Target, the [ribosomal protein bS18]-alanine N-acetyltransferase of Parvimonas: MILYRYAENKDVFDILSLDNENFSNNFKEAFYLEYIKNQRVIVAEKEENVIGYVIFNQILDEAEIYKIVVLKELRKKQIAFKIIEFLLNELKKNNVKKIFLEVRKNNIPAINLYKKCGFINIREIVDYYNNPKENGIMMLKEVV

Starting binder, a 112-residue nanobody (VHH): EVQLVESGGGLVQAGGSLRLSCVASGIDVSKSKLAWYRQPPGNERDWVATIGLVLPDYADSVKGRFTVSRDNAKNTLYLQMNSLEPEDTATYYCWDLVNGIWGQGTLVTVSS

Here is the predicted structure of the unmutated complex.
């Protein structure tokens, strides 16, 4: 059974471990702890282990997703979709009207996932990403 | 190749103000997610503020005192620091959230 919930300080080491397995340019622990404190991190938990998370910002009626990570061997199992669904329901409760994210232009699986969640392409940002250099796609979901 | 160069650090008395600059090359500051971190003497780097594509965010310890902003014409990120306290003494670093690039840092010393 997978539990979707707001992160707590005890989750920070699992989050950092997920980052180290997936990325070379990771956020620092202090950033995560502050965001956890302000309820800006949601985790997917299986058998007391964090297997995925999202970190986001919300100010007034707008939100910005910074990163979504799922444990490598559990990708393609709708976990990312369910994390995003949980987040969207929470943001709707908080009267968020607009939710933004960015993704590598060539990350077609991620773009398709976000479209399934109701995001649309709104802007291409030239050379937004490096290593490798790649355009970013800014996507938007409007919430009723 | 992305480069971030911080400047504007110095010695300031408690209660004073200081503005830090982070001049970018290789990226467009108007379309970037950037952050300020600080490293107090003998400690690890702490998050200070982030400027996203939508809205800025701040660590609780600096809310209401620090403001992050952009000057797109100069391709520069600013950190306006007001009501400085001795606890704000640190080396301040600019960071590119998307690409993981750090600047060299600029030292701020707040004397009581």
């Amino acid at each position: 059974m997978i539990l979707y919930r707001y992160a707590e300080n005890k989750d920070v080491f699992d989050i950092l471990s997920l980052d180290n397995e997936n990325f070379s340019n990771n956020f620092k622990e202090a950033f995560y702890l502050e965001y956890i404190k302000n309820q800006r991190v949601i985790v997917a938990e299986k058998e007391e282990n964090v297997i995925g998370y999202v970190i986001f910002n919300q100010i007034l009626d707008e939100a910005e997703i910074y990163k979504i990570v799922v444990l490598k061997e559990l990708r393609k199992k709708q976990i990312a979709f369910k994390i995003i669904e949980f987040l969207l329901n929470e943001l709707k409760k908080n009267n968020v009207k607009k939710i933004f994210l960015e993704v590598r232009k060539n990350n077609i699986p991620a773009i398709n996932l976000y479209k399934k969640c109701g995001f649309i392409n709104i802007r291409e940002i030239v050379d937004y990403y490096n290593n490798p250099k790649e355009n970013g796609i800014m996507m938007l979901k409007e919430v009723v | 190749e992305v480069q971030l160069v911080e400047s504007g650090g110095g010695l300031v008395q408690a209660g004073g103000s200081l503005r830090l600059s982070c001049v970018a090359s290789g990226i467009d500051v108007s379309k970037s997610k950037l952050a300020w971190y600080r490293q107090p003497p003998g400690n690890e780097r702490d998050w200070v503020a982030t400027i996203g594509l939508v809205l800025p965010d701040y660590a609780d310890s600096v809310k209401g005192r620090f403001t992050v902003s952009r000057d797109n014409a100069k391709n520069t990120l600013y950190l306006q620091m007001n009501s400085l306290e001795p606890e704000d003494t640190a080396t301040y670093y600019c960071w590119d959230l998307v690409n993981g690039i750090w600047g060299q840092g600029t030292l701020v010393t707040v004397s009581s």

The target's site included a helix carrying Phe31, Glu34 and Tyr35, strands with acidic Glu64 and Glu102 among hydrophobic residues, and loops bearing Phe27, Tyr128 and Tyr129. The nanobody met the helix mainly with its framework, the strands with CDR1 and CDR2, and the loops with CDR3. Numbering is sequential along each chain and follows no antibody scheme. Nothing was measured: all structures and effects on binding came from a model.

## Design 1: V54S + A59P + L97F

Should the binder carry V54S + A59P + L97F, its affinity was predicted to hold steady against the parent (the best design so far, here the starting sequence). In CDR2, Val54 had rested against target Glu64 and Phe100, with a backbone hydrogen bond to Glu64. Serine hydrogen-bonded to Glu64 but gave up the packing. Binder Pro59 pressed on target Glu34, which alanine had only grazed, and Phe97 in CDR3 met target Phe27 as leucine had. Small gains and losses may have cancelled, and the swaps were not kept.

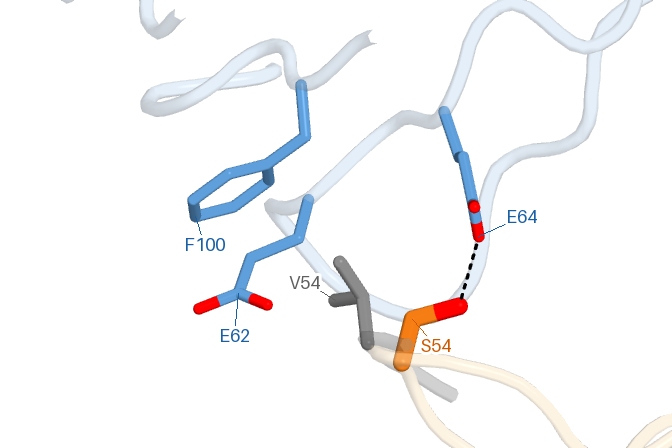
V54S, with the old side chain in gray, the new one in orange, and target Glu62, Glu64 and Phe100 in blue. Each close-up shows one of several predicted models, with close polar atoms joined by dashes; only those that persist from model to model count as bonds in the text.

## Design 2: V98W

Scoring V98W suggested much poorer binding, and the parent stayed. Val98 in CDR3 had nestled against target Tyr128 and Tyr129. With tryptophan there, the model could not place the binder reliably, perhaps because the indole was too bulky to fit beside those rings.

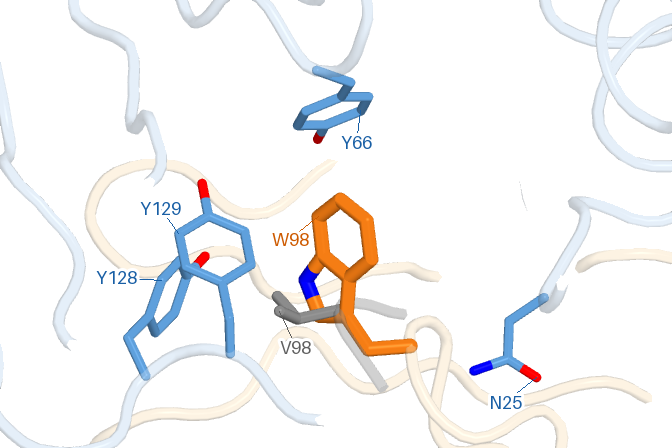
V98W with target Asn25, Tyr66, Tyr128 and Tyr129.

## Design 3: V54I

Once V54I was in the sequence, predicted affinity was essentially unchanged, so the swap was dropped. Isoleucine still lay against target Phe100 but lost valine's packing and backbone hydrogen bond with target Glu64. Position 54's hold on that glutamate therefore seemed dispensable.

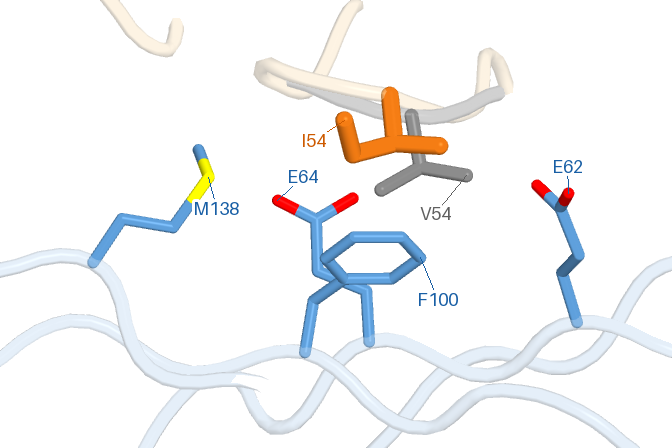
V54I with target Glu62, Glu64, Phe100 and Met138.

## Design 4: L97I

With the parent as the baseline, L97I kept modelled affinity about level and was not adopted. Leu97 had leaned on target Phe27, whereas isoleucine, which branches nearer the backbone, only brushed it. Loosening this contact apparently cost little.

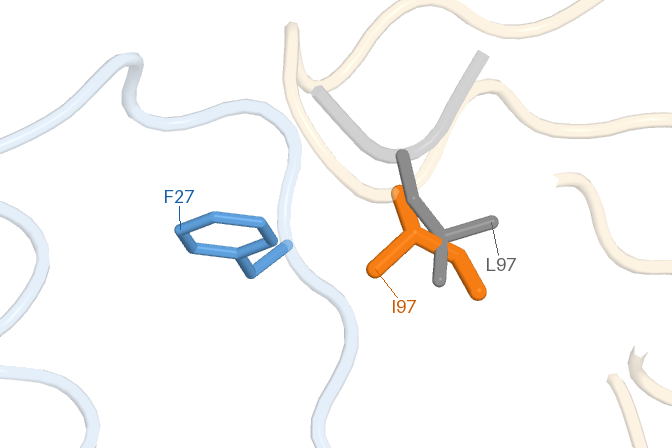
L97I beside target Phe27.

## Design 5: S32E + V54Y + D57T

A binder carrying S32E + V54Y + D57T was expected to suffer a large fall in affinity, and the parent was retained. Ser32 in CDR1 had skimmed target Tyr128, while in CDR2 Val54 had contacted target Glu64 and Phe100, and Asp57 had hydrogen-bonded to target Tyr35. The new complex was too uncertain to read. Crowding by tyrosine, an added charge near acidic strands or loss of the aspartate's bond could each have contributed.

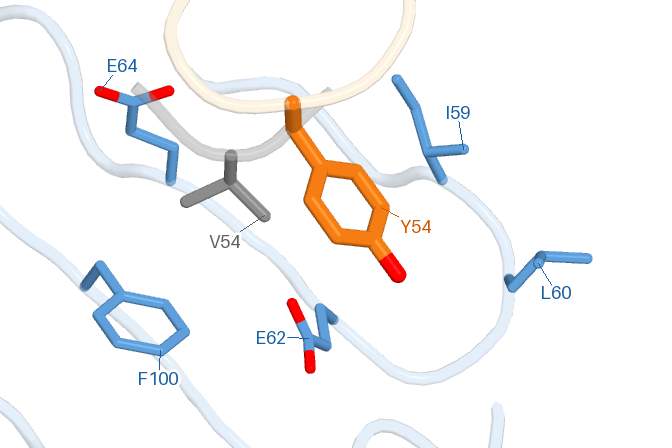
V54Y with target Ile59, Leu60, Glu62, Glu64 and Phe100.

## Design 6: S32T

Scoring S32T suggested unchanged binding, and the swap was left out. Threonine, like serine, made only glancing contact with target Tyr128, so its extra methyl group probably found little to bury itself against.

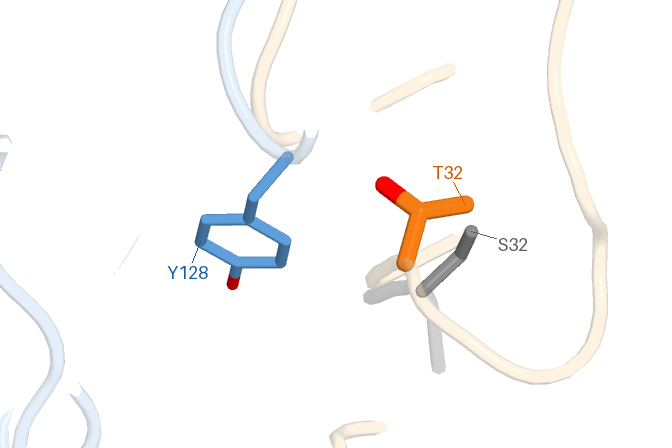
S32T beside target Tyr128.

## Design 7: K33I

Once K33I was in place, computed affinity was far lower, and the swap was rejected. Lys33 in CDR1 had lain along target Glu64 and formed salt bridges with both Glu64 and Glu102. No dependable binding arrangement emerged with isoleucine. A hydrophobic side chain would likely leave those carboxylates covered without a countercharge.

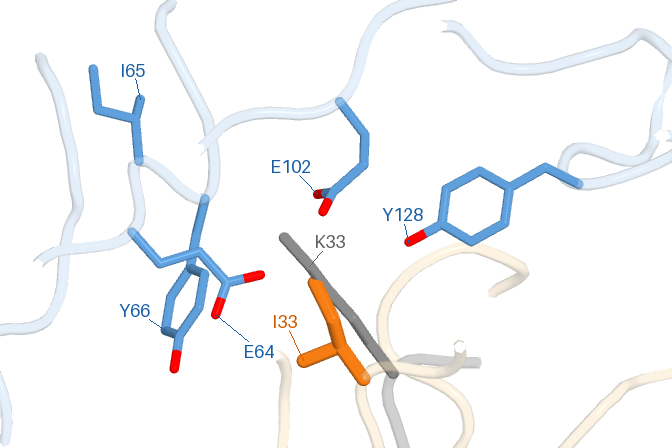
K33I with target Glu64, Ile65, Tyr66, Glu102 and Tyr128.

## Design 8: K31I + V54N + W95Y

Relative to the parent, K31I + V54N + W95Y left predicted affinity near baseline, and none of the swaps was carried forward. Ile31 in CDR1 sat against target Ile125, as lysine had. Binder Asn54 only grazed target Glu62, Glu64 and Phe100. In CDR3, Trp95 had covered target Asn26 and Phe27, whereas tyrosine lightly touched target Asn25 and Lys28. The original packing at 54 and 95 seemed inessential, although removing the positive charge at 31 may have masked a loss.

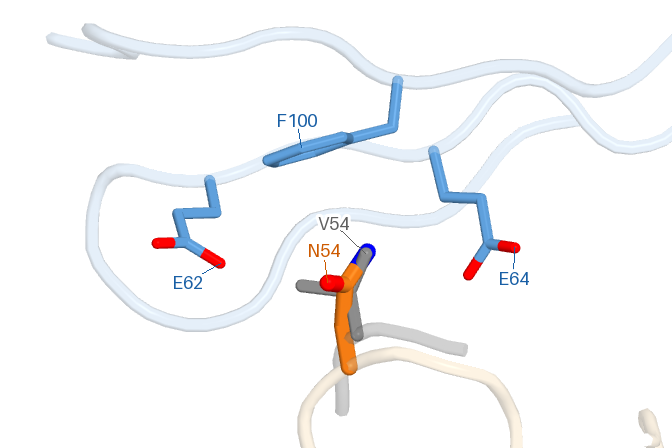
V54N with target Glu62, Glu64 and Phe100.

## Design 9: L55F + V98I + N99F

Should the binder carry L55F + V98I + N99F, its affinity was predicted to fall steeply, so the parent stood. Leu55 in CDR2 had packed against target Ile59. In CDR3, Val98 had met target Tyr128 and Tyr129, and Asn99 had hydrogen-bonded to the backbone and side chain of target Asn130. The model gave no trustworthy placement for this design. Every swap added bulk, and a phenylalanine side chain cannot make asparagine's hydrogen bonds, but no single cause could be isolated.

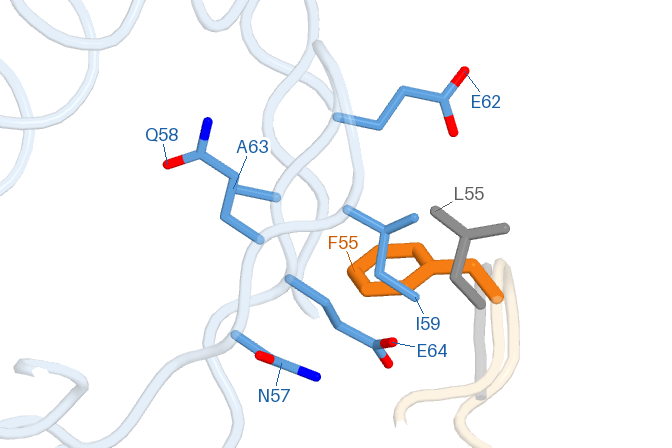
L55F with target Asn57, Gln58, Ile59, Glu62, Ala63 and Glu64.

## Design 10: K33P

Scoring K33P suggested poorer binding, and lysine stayed. The binder's position was again uncertain. Proline restricts the backbone and, like isoleucine, has no charge to offer target Glu64 and Glu102. That such different replacements both did worse pointed to the missing salt bridges as the shared cause.

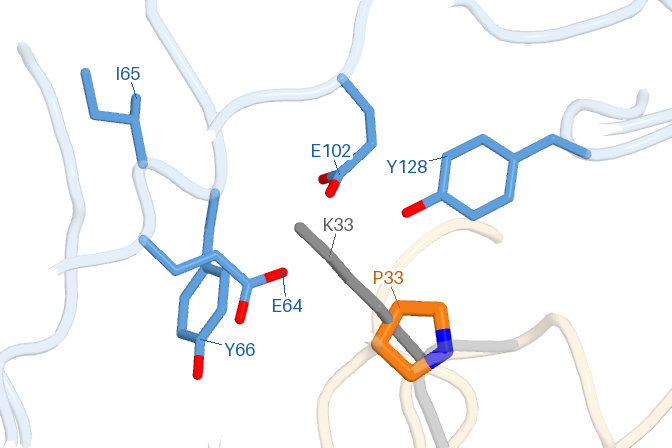
K33P with target Glu64, Ile65, Tyr66, Glu102 and Tyr128.

## Design 11: K31D

Once K31D was in the sequence, predicted affinity was higher, and this design became the parent. Aspartate preserved lysine's contact with target Ile125 and added a salt bridge to target Arg123. In CDR2, Leu55 gained packing and Pro56 a backbone hydrogen bond, both with target Asn57.

Complementing the arginine's charge was the likeliest explanation. It also fitted design 8, where uncharged Ile31 could form no such bridge and the combined swaps brought no gain.

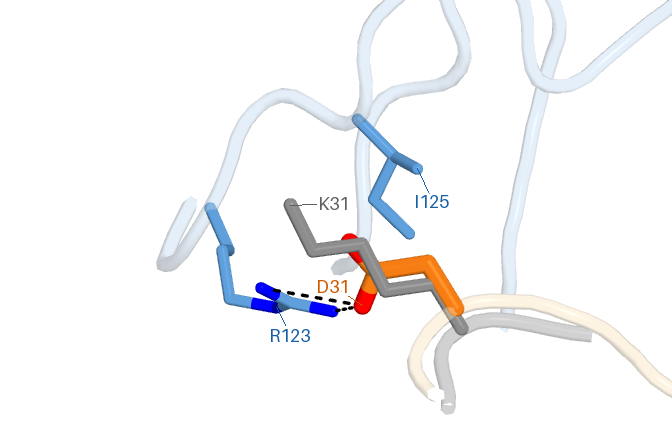
K31D with target Arg123 and Ile125.

## Design 12: P56T

With the new parent as the baseline, P56T raised modelled affinity and was carried forward alongside K31D. Pro56 in CDR2 had made a backbone hydrogen bond to target Asn57, whereas threonine merely brushed target Ile59. Elsewhere, binder Leu55 settled against target Glu64, and binder Val2 against target Asn130. Threonine's own contacts did not explain the gain, though removing the proline ring may have let the loop fit the strands better.

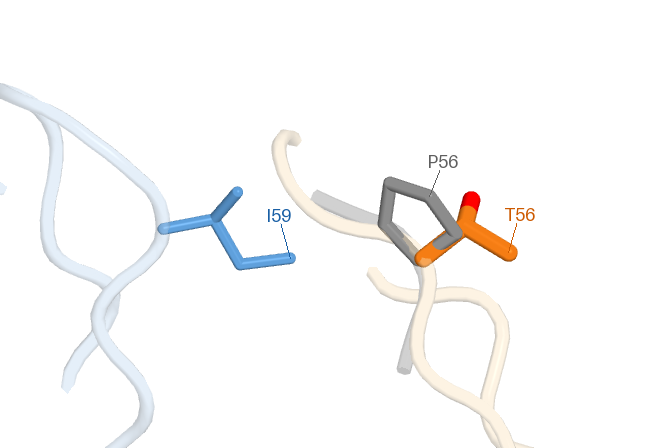
P56T beside target Ile59.

## Design 13: V54P + W95H + L97M

With the binder carrying V54P + W95H + L97M, affinity was expected to rise, and all three swaps entered the parent. Pro54 kept valine's contact with target Phe100 but not those with Glu64.

In the outgoing parent, Trp95 had rested on target Lys28 and Leu97 on target Tyr66. The smaller His95 instead hydrogen-bonded to the backbone of target Asn26. Met97 bonded to Asn26 through its own backbone and lay among target Phe27, Phe31 and Tyr66. Binder Asn99 also gained a hydrogen bond to the backbone of target Tyr128 and packing against Tyr129, while some contacts lapsed, including that of binder Leu53 with target Glu102.

Methionine's flexible, polarizable side chain often suits aromatic clusters, and proline may have steadied CDR2. None of the swaps was tried alone, so the credit belonged to the set.

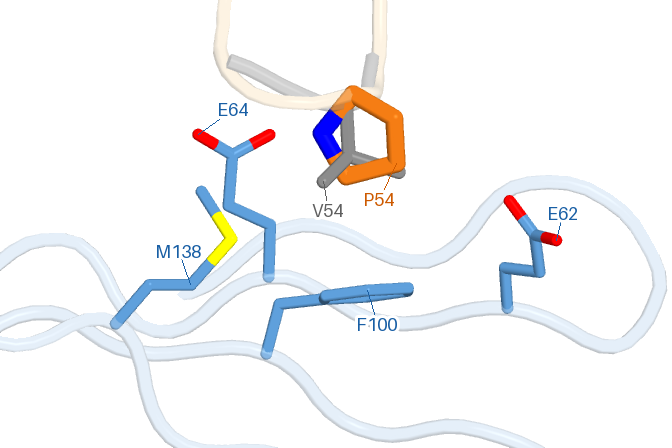
V54P with target Glu62, Glu64, Phe100 and Met138.

## Design 14: D31K + L55F + V98L

Scoring D31K + L55F + V98L suggested far poorer binding, and the swaps were discarded. Lys31 still touched target Ile125 but lost the salt bridge to Arg123, reversing an earlier favorable swap.

Binder Leu55 had by now fitted against target Asn57 to Ile59 and Glu62 to Glu64, with a backbone hydrogen bond to Glu64. Phenylalanine lost that bond and the contacts with Asn57 and Gln58, and binder Leu53 lost its own backbone bond to Glu64. Leu98 reached target Tyr128 but no longer Tyr129. The charge reversal probably combined with a poorer fit of the larger side chains, in unknown proportions.

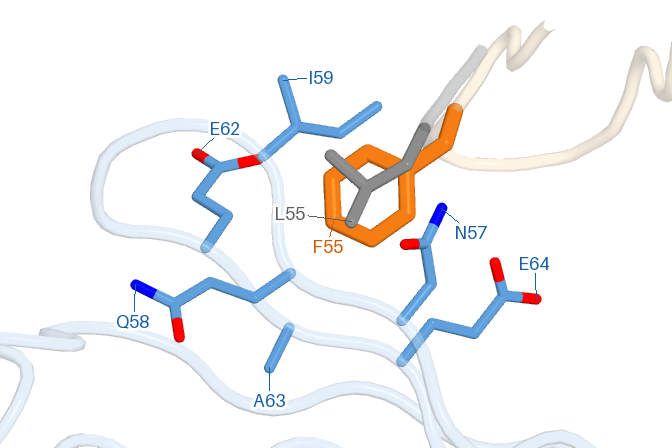
L55F with target Asn57, Gln58, Ile59, Glu62, Ala63 and Glu64.

## Design 15: V29I

Once V29I was introduced, computed affinity was about the same, and the parent remained. Neither valine nor isoleucine at this CDR1 position made lasting contact with the target, which probably explained the indifference.

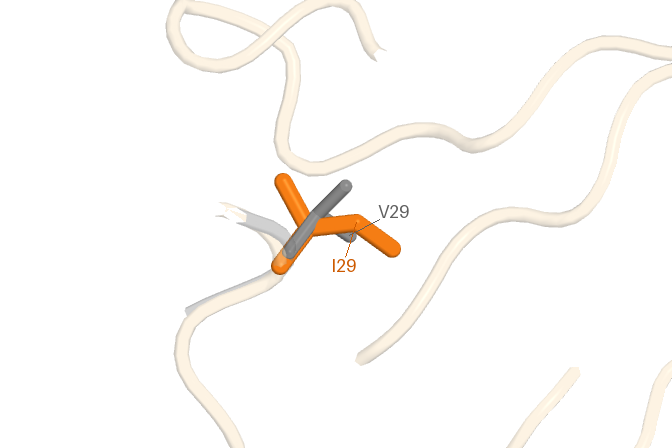
V29I, with no target residue near enough to be drawn.

## The resulting binder

Design 13 was the best overall. It carried K31D + V54P + P56T + W95H + L97M and was predicted to bind far better than the starting nanobody, with a confidently modelled interface.

Final sequence: EVQLVESGGGLVQAGGSLRLSCVASGIDVSDSKLAWYRQPPGNERDWVATIGLPLTDYADSVKGRFTVSRDNAKNTLYLQMNSLEPEDTATYYCHDMVNGIWGQGTLVTVSS

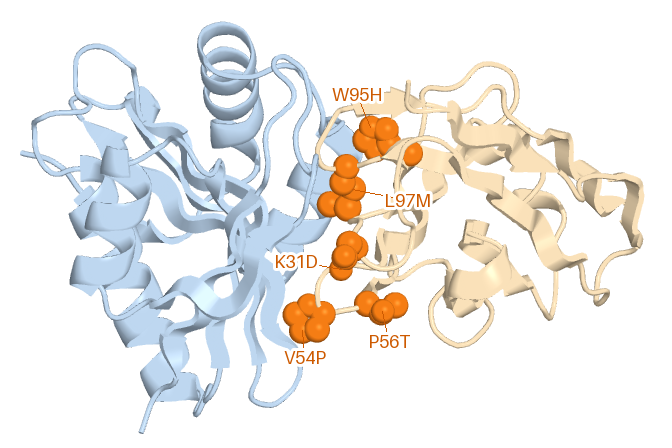
The whole final complex, with the target in pale blue, the binder in pale orange and side chains that differ from the start as orange spheres.

## What this target wants

In CDR1, the predictions favored charges matched to their immediate neighbors: lysine at 33 for target Glu64 and Glu102, and aspartate at 31 for target Arg123.

In CDR2, they favored a close fit to the strands, with Leu53 and Leu55 supplying hydrophobic packing and backbone hydrogen bonds to target Glu64, and threonine in place of proline at 56. Position 54 accepted several small or medium side chains, and Asp57 hydrogen-bonded to target Tyr35 and Asn57.

In CDR3, the favored combination was a hydrogen-bonding His95 at target Asn26, a flexible Met97 among target Phe27, Phe31 and Tyr66, a compact Val98 against target Tyr128 and Tyr129, and a polar Asn99 along that loop's backbone. Framework Trp47 and Asp60 met the target helix, and framework Tyr37 and Trp102 met target Lys28, but none was varied.

The predictions argued most clearly against removing the positive charge at binder position 33, restoring one at 31, or putting tryptophan at 98. Aromatic residues at 54, 55 and 99, isoleucine or leucine at 98, and the swaps S32E and D57T also warranted caution, although they appeared only in combinations that fared poorly as a whole.